# Swapping residues on a minibinder against a Uma2 family endonuclease

The target, a Uma2 family endonuclease from Actinoplanes: MTAATSDMPPQGGWTAADLDRTPEDGIRREIYDGELHVTPSPSSIHQALSGFLFYFLSASCPEHLFVSLANDIVLSPDRTYIPDLLVANFEAARSGTGKFAARDVVLAVEIVSPSTKNADRVTKPTYYAQAGIPFYWLIETGGGLSVAAYELNTETTAYEPIGSFDGDDTIRLERPWPIAIPLSAVRPRNL

The 63-residue starting binder: MKRRKLKDLSNKEMRLYYRYMALAQALIYLYAGGEGDSPEFKKHAKELKKLYEEYRKVMYPPR

Predicted structure:
Amino acid sequence: MTAATSDMPPQGGWTAADLDRTPEDGIRREIYDGELHVTPSPSSIHQALSGFLFYFLSASCPEHLFVSLANDIVLSPDRTYIPDLLVANFEAARSGTGKFAARDVVLAVEIVSPSTKNADRVTKPTYYAQAGIPFYWLIETGGGLSVAAYELNTETTAYEPIGSFDGDDTIRLERPWPIAIPLSAVRPRNL
Amino acid sequence: MKRRKLKDLSNKEMRLYYRYMALAQALIYLYAGGEGDSPEFKKHAKELKKLYEEYRKVMYPPR
């Protein structure tokens, strides 16, 4: 069970700046409308999938982009999310802060877990779209491995599907760059 | 030896730093996910060993 918050905000709710004053203790702290959310450690299946995806995305990633695991996206002063993976402009990564402004993020990837179902399926993509993040991937593991890829329609401020992959499919997309990742190559042994 | 600061790296050196960090992080996640004895883990660990020598020269140069 994810604890919604264990700390009281200093004044008027949590902000991205307040996270800078938290200890570097490995705890993932997200901010939803000023409210601090702490997520539990991911499962072994989730971690293996993240590791495989990180490797394959990084291996083909263009030089102007950078793949990152579990780093913050600051969407607004009162909203900061930590996608399982993100892809950002390389120049943004040079700061070394581990925090990315939404304008520098090209792709956010969420792997659904029991504690994150509604956030990954509804809340996060809503706010990623509002922040202008061009691509979003939702990855499900509950009924076998599946990947749903989305591209932002800037006229509607909504994600539209650009690919759906399951079974022995290959993730095959032309944007944000030519991507070809067989699901068999990233499937953890226990999934 | 003193670790160089990221702001002082050239673009080429910074890309090497990130390639190393990405591979190392992937291996940590794969190991924690129970894939530490898989052929994929062993292949990537060999790549990491090769990349480490270049990473070390960039981040911890001789005086």

The binder's first helix runs from a target patch of F66, F90, A93 and R94, past L69, to a helical face bearing A48, G51, F52, F54 and Y55. The following binder loop meets target R189, and the second helix returns over target F52 and Y55. All structures here are computer models, and every effect on binding is a prediction drawn from them, not a measurement.

Each mutant is made from and compared with the reference, the best design so far.

## Y18I + E35W

Binder Y18, in the first helix, rests against target F66, F90 and A93 and hydrogen-bonds to the A93 backbone. Binder loop residue E35 touches target F52 and holds R189 through a salt bridge and a hydrogen bond to its backbone.

The mutant underperforms in silico. It has no reliable pose, so the loss of those polar bonds is only a possible cause.

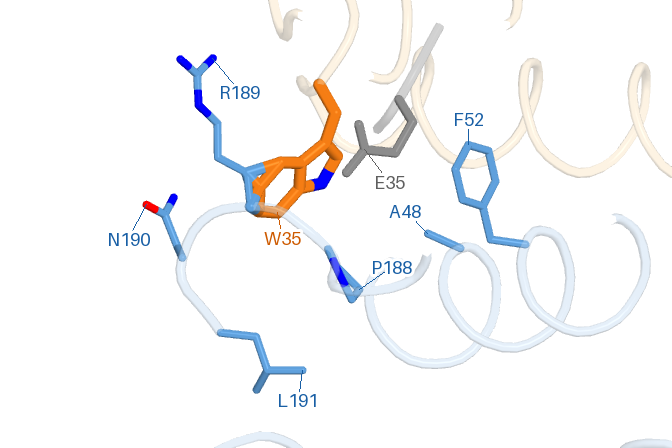
E35W near target F52, P188 and R189, with the old side chain gray, the new one orange and target residues blue. These views use one predicted model apiece and draw its polar contacts as dashes; the text goes by what most predictions agree on, which may be fewer bonds.

## Y18R + Y29M

Two first-helix rings are replaced: Y18 at the target's F66 patch, and Y29, which lies against target Q47, S50 and L69.

The pair is predicted to impair binding. The binder's placement is uncertain, but charged arginine may be a poor match for a greasy patch.

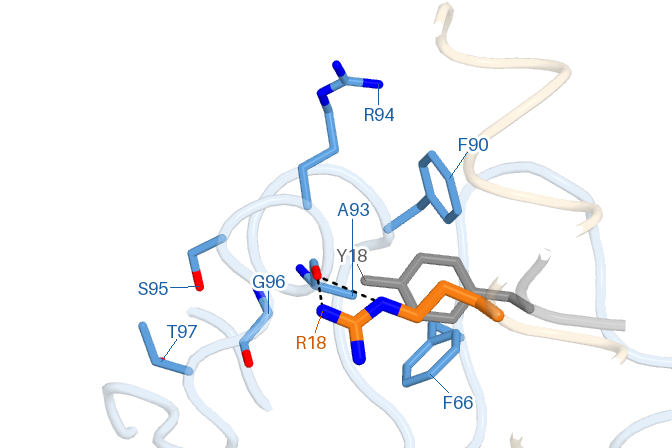
Y18R beside target F66, F90, A93 and R94.

## A22S + E40N

Binder A22, in the first helix, contacts target F54, while E40, in the second, contacts target F52.

This mutant is predicted to bind worse, and no convincing complex emerges. Serine's hydroxyl might be awkward beside a phenyl ring, though either swap could be responsible.

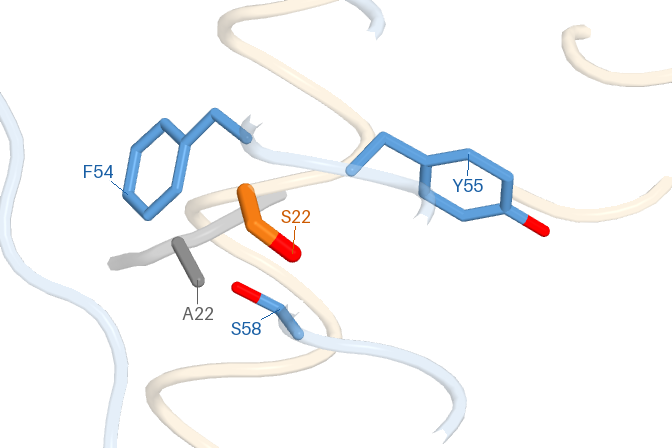
A22S with target F54, Y55 and S58.

## N11L + G33N

At opposite ends of the first helix, binder N11 hydrogen-bonds to target R94 and binder G33 grazes target S44, Q47 and A48.

The swaps are predicted to be very damaging, and the pose is unresolved. Leucine cannot make the side-chain hydrogen bond, and asparagine may crowd the helix end.

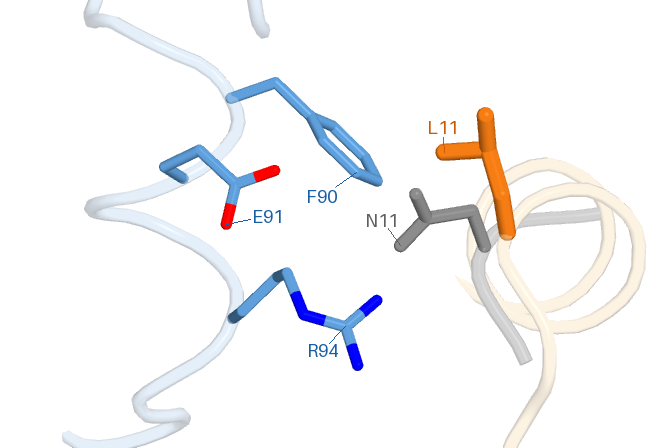
N11L, overlaid on the reference pose, near target F90, E91 and R94.

## L6N + M14L + A22G + Q25K

Binder L6, in the opening loop, brushes target G96. Along the first helix, M14 meets target F90 and R94, A22 meets target F54, and Q25 meets target L69.

The mutant outperforms the reference in silico, and all four swaps carry forward. K25 adds a hydrogen bond to the target L69 backbone, L14 keeps methionine's partners, and N6 and G22 make only glancing contact. The new bond may help offset two losses: binder Y18's contact with target F90, and binder E47's hydrogen bond to target Y55. No swap can be credited alone.

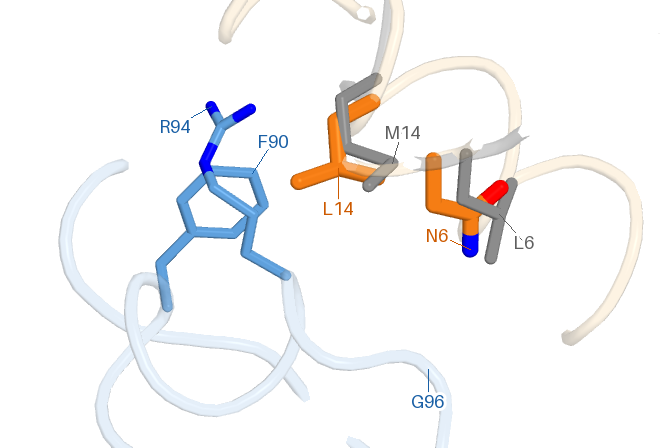
M14L and L6N with target F90, R94 and G96.

## R15G + L27R + L30D + E35D

In the first helix, R15 touches target E63 and F90 and bonds to the E63 backbone, L27 touches target Y55, and L30 covers target A48, G51, F52 and Y55. Binder E35 pairs with target R189.

The combination is predicted to be deleterious. The binder shifts pose: G15 and R27 have no lasting partners, D35 hardly reaches target R189, and D30 bonds to that residue's backbone instead. Lost nonpolar packing and a lost salt bridge probably outweigh this replacement.

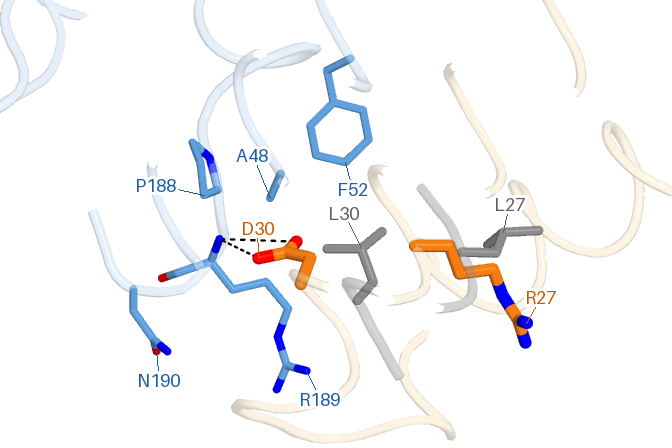
L30D and L27R near target A48, F52 and R189, with the old binder overlaid on the new pose.

## L9A + L23E + Y29F + E35R

In the loops, binder L9 bonds through its backbone to target R94, and E35 pairs with target R189. In the first helix, L23 lies on target Y55, while Y29 contacts target S50 and L69 and hydrogen-bonds to target R28.

Predicted binding is far worse, with no dependable pose. Repulsion between binder R35 and target R189 is one suspect among several.

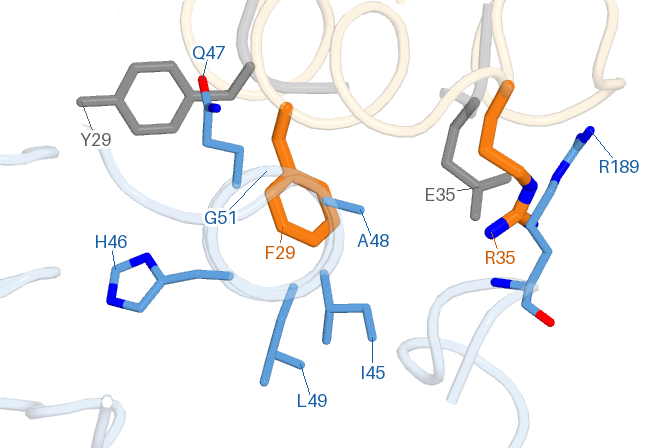
Y29F and E35R, overlaid on the reference pose, near target Q47, A48 and R189.

## N11D + L14M

Early in the first helix, N11 and L14 both touch target F90 and R94, with N11 hydrogen-bonding to the arginine.

The pair is predicted to be neutral and is not kept. D11 forms a salt bridge with target R94 but leaves F90, and M14 retains only target F90. The added attraction and lost packing may cancel.

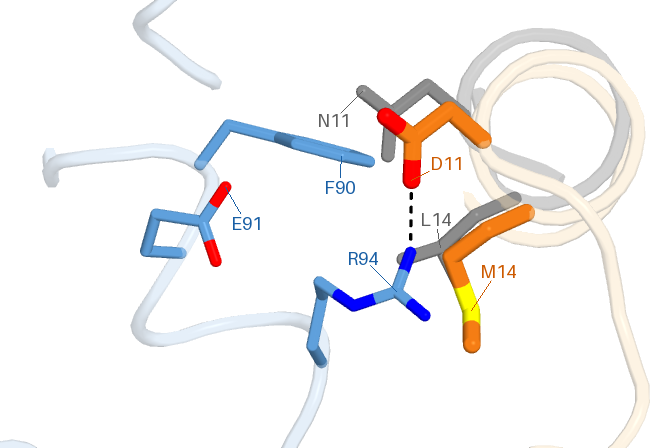
N11D and L14M facing target F90, E91 and R94.

## K25M + E35R

Binder K25 bonds to the target L69 backbone, and binder E35 is salt-bridged to target R189.

In silico, the mutant underperforms badly. It cannot be placed with confidence, but chemistry suggests two problems: methionine cannot donate lysine's hydrogen bond, and arginine brings a positive charge toward target R189.

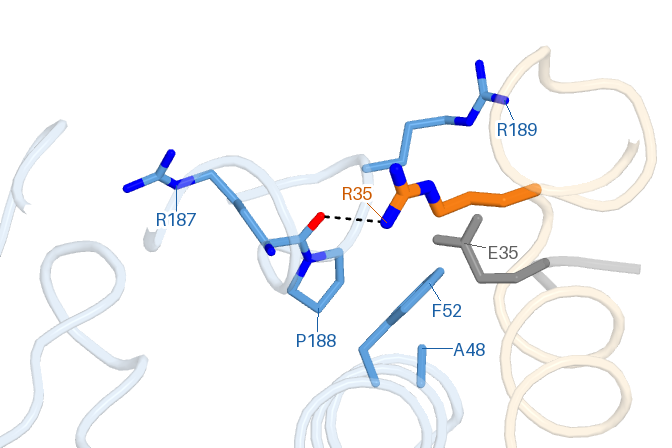
E35R beside target F52, R187 and R189.

## N11D + Y18L

Binder N11 touches target F90 and bonds to R94. Binder Y18 contacts target F66 and A93 and bonds to the A93 backbone.

The mutant is predicted to bind far better and becomes the reference. L18 gives up the hydrogen bond but nestles against target F66, F90 and A93. D11 keeps target F90 and salt-bridges to R94, despite the nearby negative charge of target E91. Binder N6 now bonds to the target A93 backbone and lies against R94 and G96.

Leucine plausibly fits the patch better and lets the opening loop settle in. The neutral prediction for N11D + L14M points toward Y18L, although the two swaps here may cooperate.

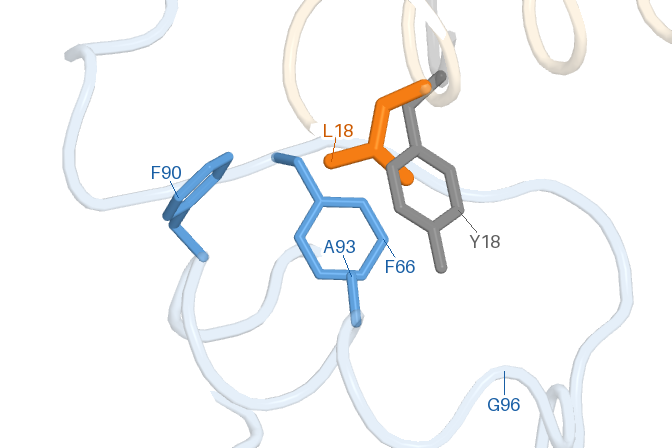
Y18L with target F66, F90, A93 and G96.

## N6I + G22I

Binder N6 holds that bond to target A93 and touches R94 and G96. Binder G22, in mid-helix, only skims target F54.

These swaps are predicted to impair binding severely. I6 keeps only target R94, while I22 presses on target F54 and S58. Binder K7 loses its backbone bond to target R94, and binder L14 loses target A93. Removing the amide likely loosens the loop, and bulk at position 22 may push the helix outward.

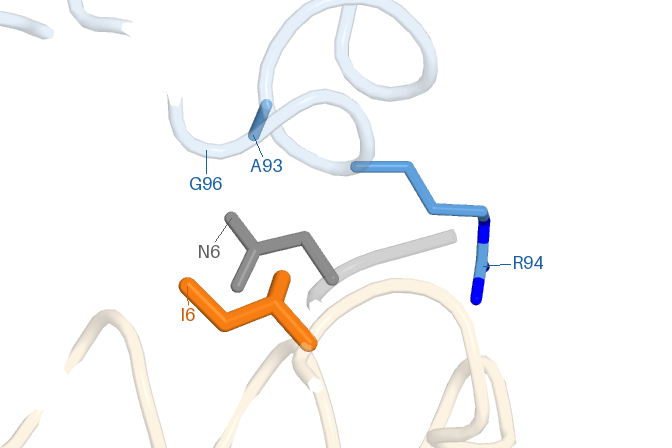
N6I beside target A93, R94 and G96.

## L18V + A32N + E35Q + S38Y

Binder L18 fills the target's F66 patch, and A32, late in the same helix, grazes target S44 and Q47. In the loop, E35 engages target F52 and R189, which S38 only brushes.

The set is predicted to be tolerated, without gain, so the reference stands. N32 hydrogen-bonds to target S44 and Q47, and Y38 lies on target R189 and N190. Q35 keeps the bond to the target R189 backbone, while binder E40 picks up the salt bridge. However, V18 loses target A93, D11 loses target F90, and binder K7 and G34 lose backbone bonds. The gains and losses seem to balance.

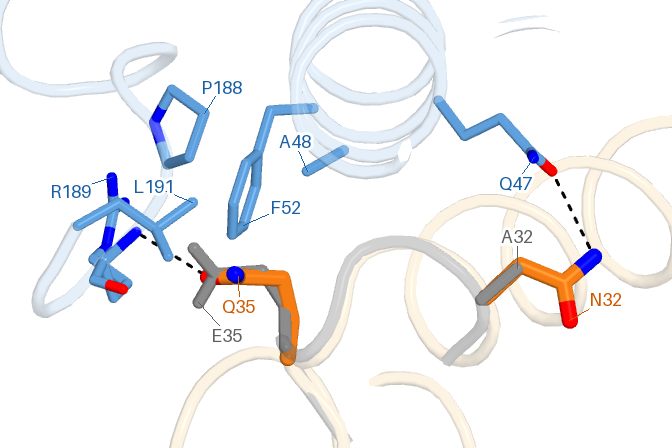
E35Q and A32N with target Q47, A48, F52 and R189.

## L9Y + H44N

Binder L9 bonds to target R94 through its backbone, and H44, in the second helix, leans on target Y55.

The mutant is predicted to be strongly deleterious and lacks a trustworthy pose. The contacts do not explain so large a drop, since tyrosine could make the same backbone bond.

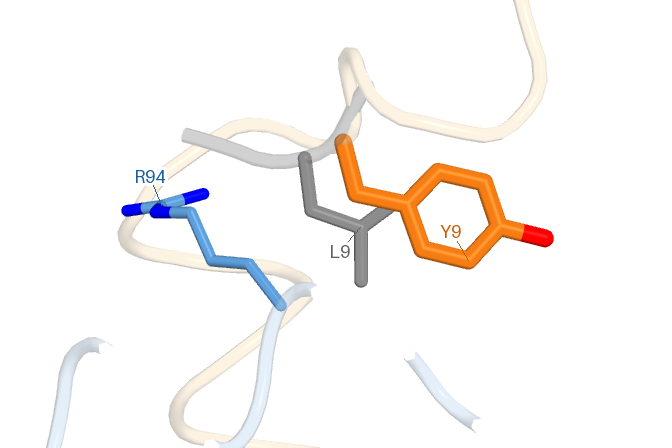
L9Y, overlaid on the reference pose, next to target R94.

## Y29R + L30K

These first-helix neighbors cover a broad surface: Y29 on target Q47, S50 and L69, and L30 on target A48, G51 and F52.

The mutant is predicted to bind much worse, and its placement is unclear. Burying two flexible, charged side chains against this uncharged surface is probably costly.

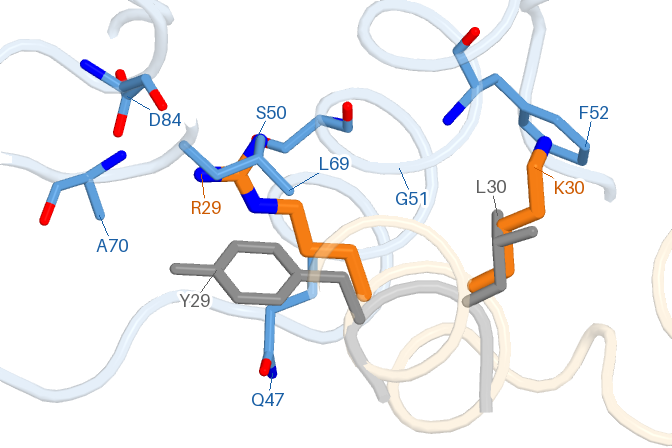
Y29R and L30K, overlaid on the reference pose, near target Q47, G51, F52 and L69.

## L23I + H44L

Binder L23, in the first helix, now just grazes target F54, while H44, in the second, rests on target Y55.

The pair is predicted to be beneficial and is kept. Both positions retain their partners, and binder S38 gains contact with target F52. Leucine may suit the tyrosine ring better than polar histidine does, but the contacts change too little to say.

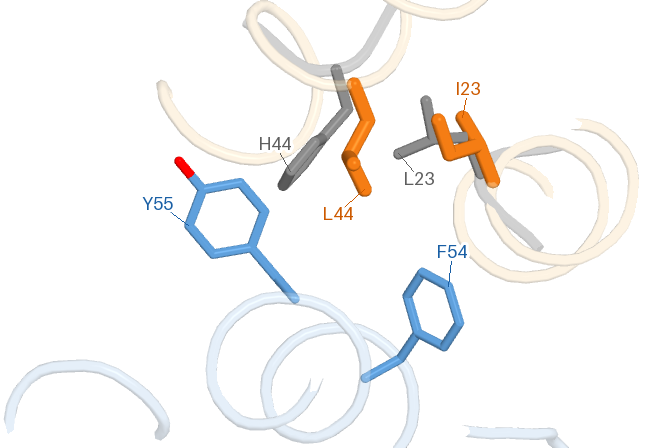
H44L and L23I with target F54 and Y55.

## What the target wants from a binder

The best design overall carries L6N + N11D + M14L + Y18L + A22G + L23I + Q25K + H44L. Its interface is modelled with confidence, and it is predicted to bind far better than the start.

Its sequence: MKRRKNKDLSDKELRLYLRYMGIAKALIYLYAGGEGDSPEFKKLAKELKKLYEEYRKVMYPPR

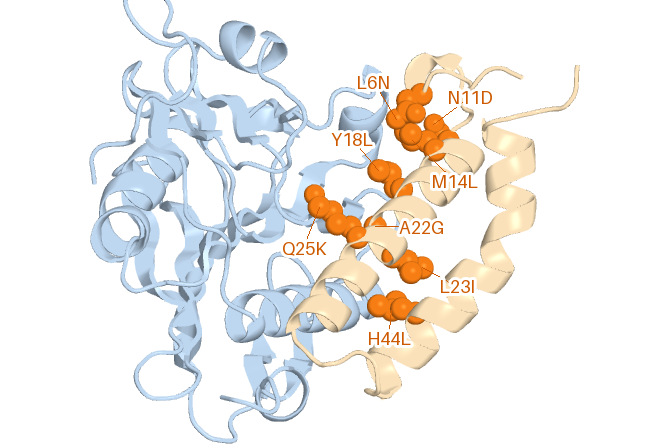
The final complex, with the target pale blue, the binder pale orange and side chains that differ from the start as orange spheres.

The predictions favor nonpolar packing along the binder: leucines at 14 and 18 on the target's F90 patch, Y29 against target L69, L30 over target G51 and F52, and L44 on target Y55.

Around these, they favor matched polar groups. Binder N6, R15 and K25 bond to the target backbone at A93, E63 and L69, respectively. Binder D11 and the opening loop's backbone hold target R94, while binder E35 and D37 pair with target R189. Glutamine at 35 appears tolerable in a mutant where another acid takes up the salt bridge.

The predictions argue against arginine or tryptophan at binder position 35, charges at 29 and 30, nonpolar replacements at 6, 11 and 25, and bulk at 22. Because every mutant combines swaps, each of these preferences remains an inference.